User: The target is a DUF3887 domain-containing protein from Prevotellaceae, possibly just one domain of it, and the binder is a nanobody.

Target: MKKSIFLSSVFLSLLLISCGQKHDAEKLISNFLDNNLVDNDIREKTFSDIDSTFYINDSIVNAMRTNARTNRLVKKEAQYGTEKVSGKLLFMSVKYRKNDGTMQKFTFYMDPELEEIVAFKQDAI

Starting nanobody: DVQLVESGGGSVQAGGSLRLSCAASGKTFSIKAVGWFRQAPGKEREGVAAGLTSSGSTYYADSVKGRFTVSLDNAENTVYLQMNSLKPEDTALYYCAATALDVLDTRPLDIYSYWGQGTQVTVSS

Folding the sequences together gives this model.
């Protein structure tokens, strides 16, 4: 049973590291929603686990930013990080309830240091 | 929101042809691209082909280029995949998927918000 106890300790340590990164991402997303979203009366936020991708490039970032603007999801002066993507991005989804009771889900893409929101997209509920 | 239903799968001998259909219903005006994906047993899901709803521009994976053709019928909200010169390695569960982004890239699966249930294609030698 000693191997079982050791594996439990390692697993708990990995969970704590993941929780810290997840918490930082949740704060970054919440800040972005509060400052930049047109309809920002948000209730009952639920966040996914954080994940990573290498498949989001400059063209896709530009498409996401354009889609958010043309559909009036964000304010005209919305603040994003750099448009140029050099590799890995981190991502997390948020689901929340709007003022009219309907649900909304977004996926946010962030730099690996969790300093800025790069882009986001609307998801199916 | 948007529902996608594939049809047209079946069994054929090598060298044969099949035509898959992907019927979209719901808020289809928001769809900017439709992709075809496939997953063989024990393999990861892979992009096969895609088309933009606006321009009709298309993309094909190297393994199917010259054999498969994507066509779009915007009046019927249906996308087709014509599969000619089928090979046993084309055997897979085929999915259509849709995105609100104006991009042809099939590598980032997560940008595709809507997925069909899949239709089986079996090519015997």
């Amino acid at each position: 049973m000693k191997k079982s106890i050791f594996l439990s300790s390692v697993f708990l340590s990995l969970l704590l590291i993941s929780c810290g990164q997840k918490h930082d991402a949740e704060k970054l997303i919440s800040n972005f929603l509060d400052n930049n979203l047109v309809d920002n009366d948000i209730r009952e936020k639920t966040f996914s686990d954080i994940d990573s991708t290498f498949y989001i490039n400059d063209s896709i970032v530009n498409a996401m930013r354009t889609n958010a603007r043309t559909n009036r999801l964000v304010k005209k002066e919305a603040q994003y990080g750099t448009e140029k993507v050099s590799g890995k991005l981190l991502f997390m989804s948020v689901k929340y309830r709007k003022n009219d009771g309907t649900m909304q889900k977004f996926t946010f893409y962030m730099d690996p240091e969790l300093e800025e929101i790069v882009a986001f997209k609307q998801d199916a509920i | 929101d948007v529902q996608l239903v594939e049809s047209g799968g079946g069994s054929v001998q090598a060298g044969g042809s099949l035509r898959l259909s992907c019927a979209a219903s719901g808020k289809t005006f928001s769809i900017k691209a439709v992709g075809w994906f496939r997953q063989a047993p024990g393999k990861e899901r892979e992009g096969v082909a895609a088309g933009l709803t606006s321009s009709g521009s298309t993309y094909y994976a190297d393994s199917v280029k010259g054999r498969f053709t994507v066509s779009l019928d915007n009046a019927e909200n249906t996308v087709y995949l014509q599969m000619n010169s089928l090979k046993p390695e084309d055997t897979a569960l085929y999915y259509c998927a849709a995105t609100a982004l104006d991009v042809l890239d099939t590598r980032p699966l997560d940008i595709y918000s809507y997925w069909g249930q899949g239709t089986q294609v079996t090519v015997s030698s």

Where do they meet?

Expert: The site spans a helical stretch of the target, from S59 to N71, and nearby strands and loops. The nanobody engages it through CDR3. Numbering is sequential along each chain, not by an antibody scheme. All structures and binding outcomes here are predicted, not measured.

User: Binder L101 rests against the target's A63, M64 and N67. Is L101R bad news for binding?

Expert: Yes, very bad news in the prediction. No reliable pose emerges, probably because a long, charged side chain suits this partly nonpolar helix face poorly.

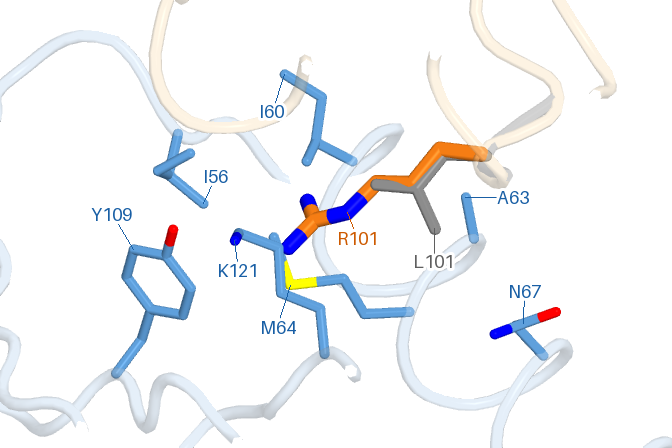
L101R overlaid on the parent's pose near target A63, M64 and N67, with the old side chain gray, the new one orange and target residues blue. In every panel, a dashed line is a polar contact in that particular model; the text goes by what most predictions agree on, which may be fewer bonds.

User: Binder D105 grazes target N57 and I60. Is complex formation favoured or disfavoured by D105Y?

Expert: Neither; predicted binding is about the same. Tyrosine lies against target S59 and I60, and binder P108 gains contact with target I56, but the extra contact brings no evident benefit. The parent sequence, meaning the best so far, stays.

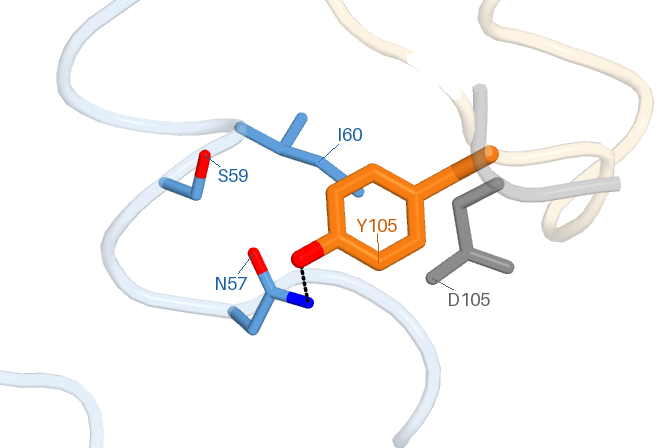
D105Y beside target N57, S59 and I60.

User: Binder D110 hydrogen-bonds to target Y109 and, through its backbone, to K121. Is D110M likely to gain or lose affinity?

Expert: It is predicted to gain, and joins the parent sequence. Methionine keeps the backbone bond and nestles among target T53, I56, F91 and Y109. Filling this largely hydrophobic pocket seems worth more than the lost hydrogen bond.

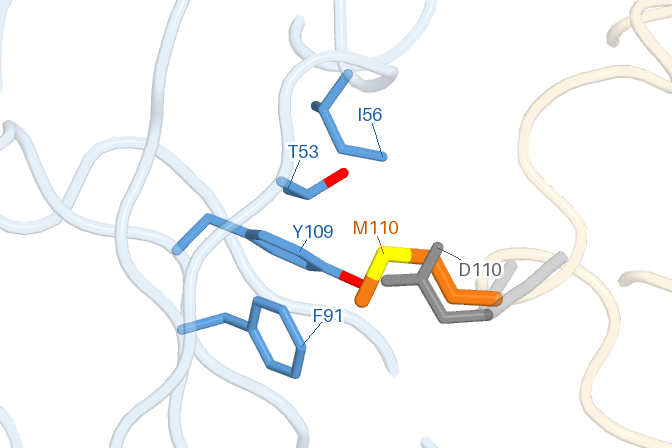
D110M among target T53, I56, F91 and Y109.

User: Binder S113 hydrogen-bonds to the backbone of target Q122. S113V: good idea or bad idea?

Expert: Bad idea; predicted binding drops sharply, with no dependable pose. Valine lacks the hydroxyl for that bond, and its branching may crowd the target backbone.

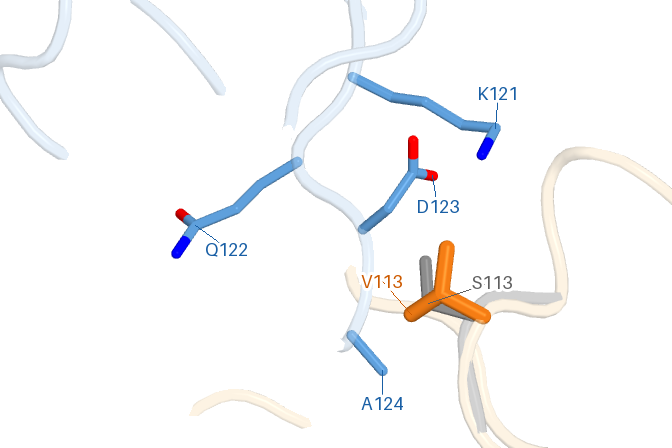
S113V overlaid on the parent's pose near target Q122 and D123.

User: Binder R107 now just brushes target N57, while M110 fills its pocket. Would a variant with R107G and M110E outcompete the parent sequence?

Expert: No, it is expected to lose. G107 makes no lasting contact, and binder Y114 leaves target A124. E110 hydrogen-bonds to target T53 and Y109 and still meets I56 and K121, but loses F91. Burying a charge may be costly, though either mutation could be responsible.

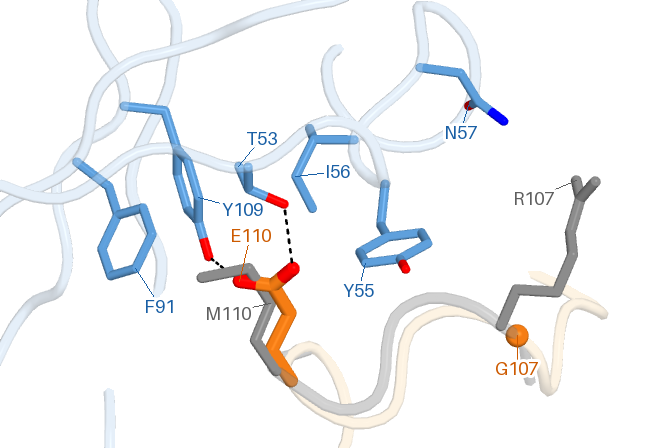
R107G and M110E with target T53, N57, F91 and Y109.

User: Back to binder L101, on target A63, M64 and N67. Is L101Y bad news?

Expert: Yes, modelled binding is far worse, and the pose is uncertain. The hydroxyl-bearing ring may be too bulky for leucine's place.

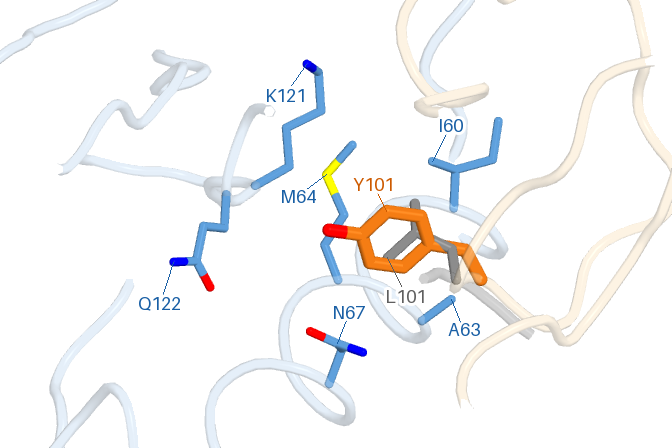
L101Y near target A63, M64 and N67.

User: Binder A100 only skims target N67. Does A100E favour or disfavour the complex?

Expert: The prediction favours it, so E100 enters the parent sequence. It hydrogen-bonds to target Q122, and binder S113 gains a bond to target D123. The longer side chain apparently reaches a partner that alanine cannot.

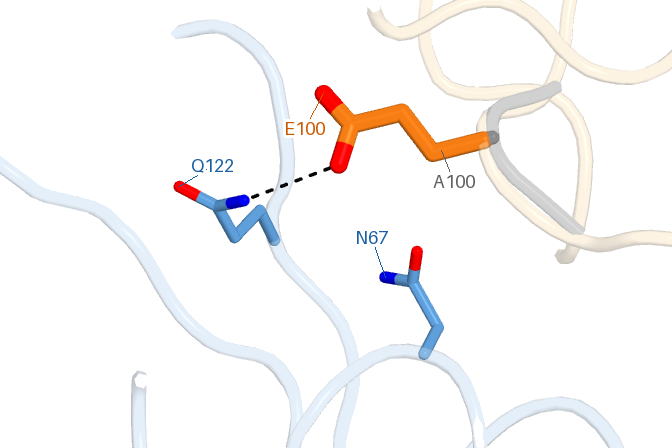
A100E with target N67 and Q122.

User: Binder M110 occupies the pocket and bonds to target K121, and binder Y114 leans on target A124. Assess whether M110P with Y114I gains or loses affinity.

Expert: A large loss is predicted, without a trustworthy pose. Proline lacks a backbone NH and methionine's reach, which could spoil both bond and packing, but Y114I may contribute too.

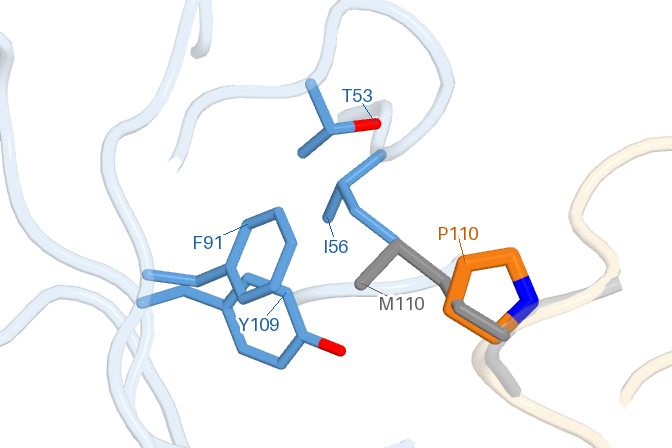
M110P overlaid on the parent's pose among target T53, I56, F91 and Y109.

User: Binder E100 bonds to target Q122, and binder P108 sits against target Y55 and I60. E100H plus P108A: good idea or bad?

Expert: Good idea; predicted affinity rises, and both mutations carry forward. H100 lies against Q122 in place of the hydrogen bond, while A108 keeps only Y55. These contacts don't explain the gain, and neither mutation can take sole credit.

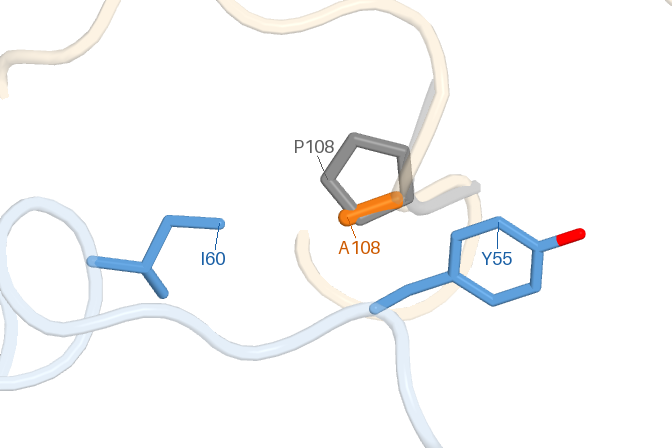
P108A beside target Y55 and I60.

User: With binder H100 on target Q122 and binder M110 in the pocket, would H100S plus M110I outcompete the parent sequence?

Expert: No, it is predicted to lose heavily. S100 scarcely reaches target N67, I110 keeps only target F91 and the backbone bond to K121, and binder S113 loses target D123. Branched isoleucine may fill the pocket poorly, although this step doesn't separate the two mutations.

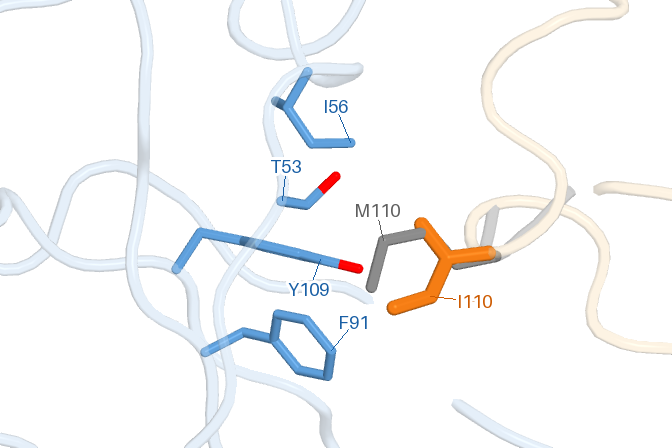
M110I among target T53, I56, F91 and Y109.

User: Binder I111 contacts target I60. Is I111P bad news for binding?

Expert: Yes, computed binding is far worse. Proline still meets I60, but binder A108 loses target Y55 and binder M110 loses target T53. Its constrained backbone plausibly distorts the loop.

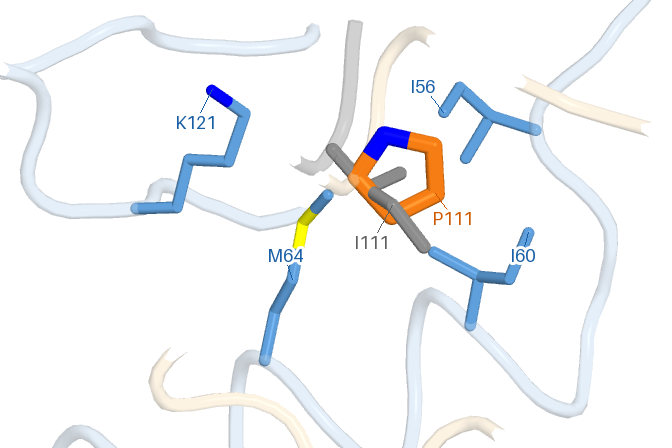
I111P near target I56, I60, M64 and K121.

User: Binder L101 lies on the helix, and binder R107 currently rests on target Y55. Is the complex favoured or disfavoured by L101F with R107K?

Expert: Disfavoured, in the model. F101 keeps the helix contacts and adds target K121, K107 retains Y55, and binder V103 and D105 reach target I60. However, binder H100 loses its packing against target Q122, and binder M110 and S113 lose their bonds to target K121 and Q122. The larger ring may push the loop off that strand, though R107K could share the blame.

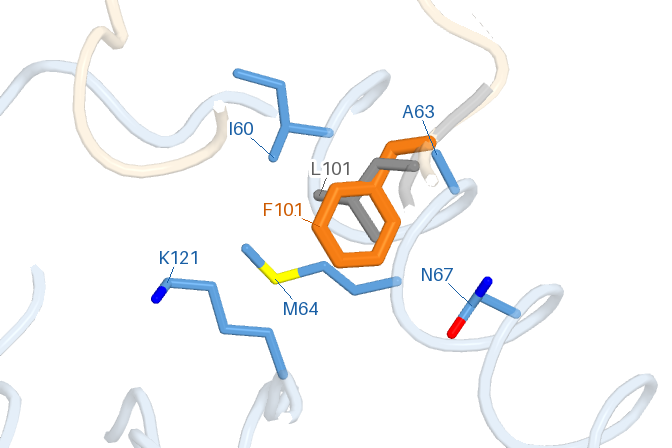
L101F with target A63, M64, N67 and K121.

User: Binder S30, in CDR1, lightly touches target N71. Is S30R likely to gain or lose affinity?

Expert: It is predicted to lose. Arginine finds no stable partner. Binder V103 and D105 gain helix contacts, while binder H100 loses target Q122 and binder S113 loses target D123. This suggests CDR3 shifts, for reasons the contacts leave unclear.

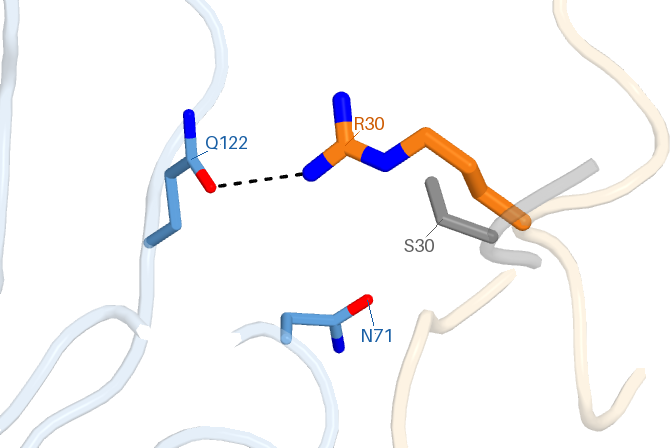
S30R with target N71 and Q122.

User: Binder L101 still covers target A63, M64 and N67. L101N: good idea or bad?

Expert: Bad idea; predicted binding falls steeply, and no convincing pose remains. Asparagine is near leucine's size but polar, so hydrophobicity seems to matter as well as fit.

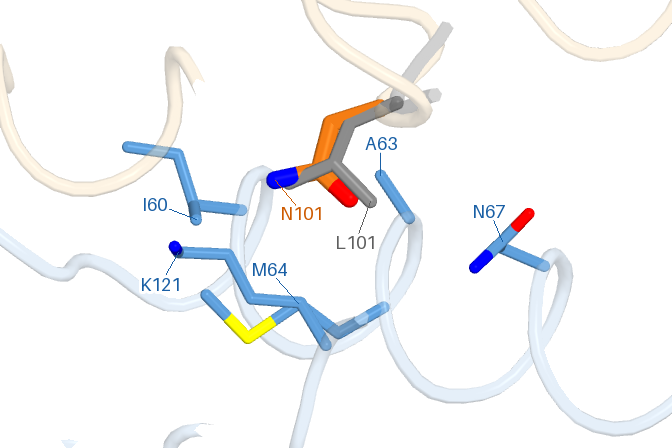
L101N overlaid on the parent's pose near target A63, M64 and N67.

User: Binder S113 bonds to target Q122's backbone, and both bonds to and presses against D123. Would S113Q outcompete the parent sequence?

Expert: No, it is expected to lose by a wide margin, with no settled pose. Glutamine can hydrogen-bond, but is probably too long for this spacing.

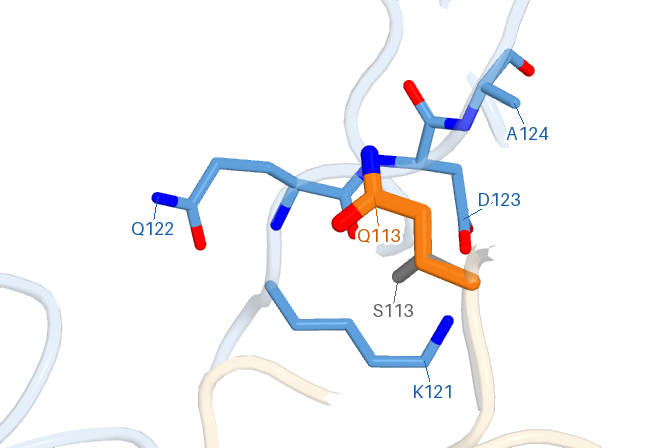
S113Q overlaid on the parent's pose near target Q122 and D123.

User: And is S113G, at that same serine bonded to target Q122 and D123, bad news?

Expert: Yes, predicted binding is worse. Glycine merely brushes target A124, and binder H100 loses target Q122. Being small seems insufficient without the hydroxyl.

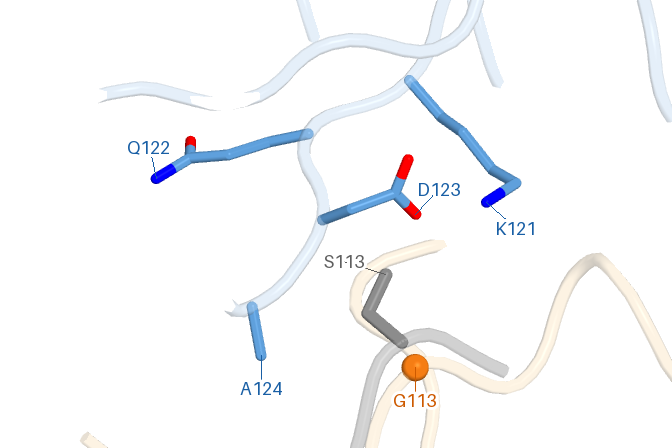
S113G beside target Q122, D123 and A124.

User: Which design comes out best?

Expert: The one carrying A100H, P108A and D110M. It is predicted to bind far better than the starting nanobody, with a confidently modelled interface.

Final nanobody: DVQLVESGGGSVQAGGSLRLSCAASGKTFSIKAVGWFRQAPGKEREGVAAGLTSSGSTYYADSVKGRFTVSLDNAENTVYLQMNSLKPEDTALYYCAATHLDVLDTRALMIYSYWGQGTQVTVSS

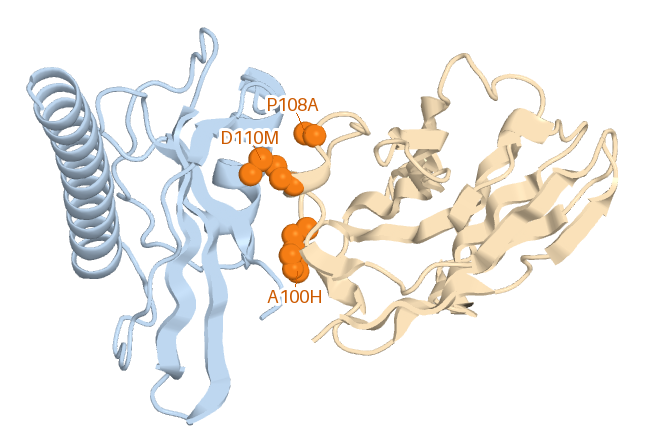
The final complex, with the target pale blue, the binder pale orange and side chains that differ from the start as orange spheres.

User: What does this target want from a binder?

Expert: The predictions favour a CDR3 with two hydrophobic anchors and a small polar one. Leucine at 101 fits target A63, M64 and N67. Flexible methionine at 110 fills the target's T53, I56, F91 and Y109 pocket while its backbone bonds to K121. Serine at 113 hydrogen-bonds to target Q122 and D123.

Around these, binder H100 meets target Q122, binder R107 and A108 meet Y55, binder I111 meets I60, and binder Y114 meets A124. H100 and A108 are supported only as a pair.

The predictions disfavour polar or bulky residues at 101, losing the serine at 113, proline at 111 and arginine at 30. Glutamate, proline and isoleucine at 110 also fare poorly, though each comes with a second mutation. Extra helix contacts do not appear to make up for a loosened hold on target K121 to D123.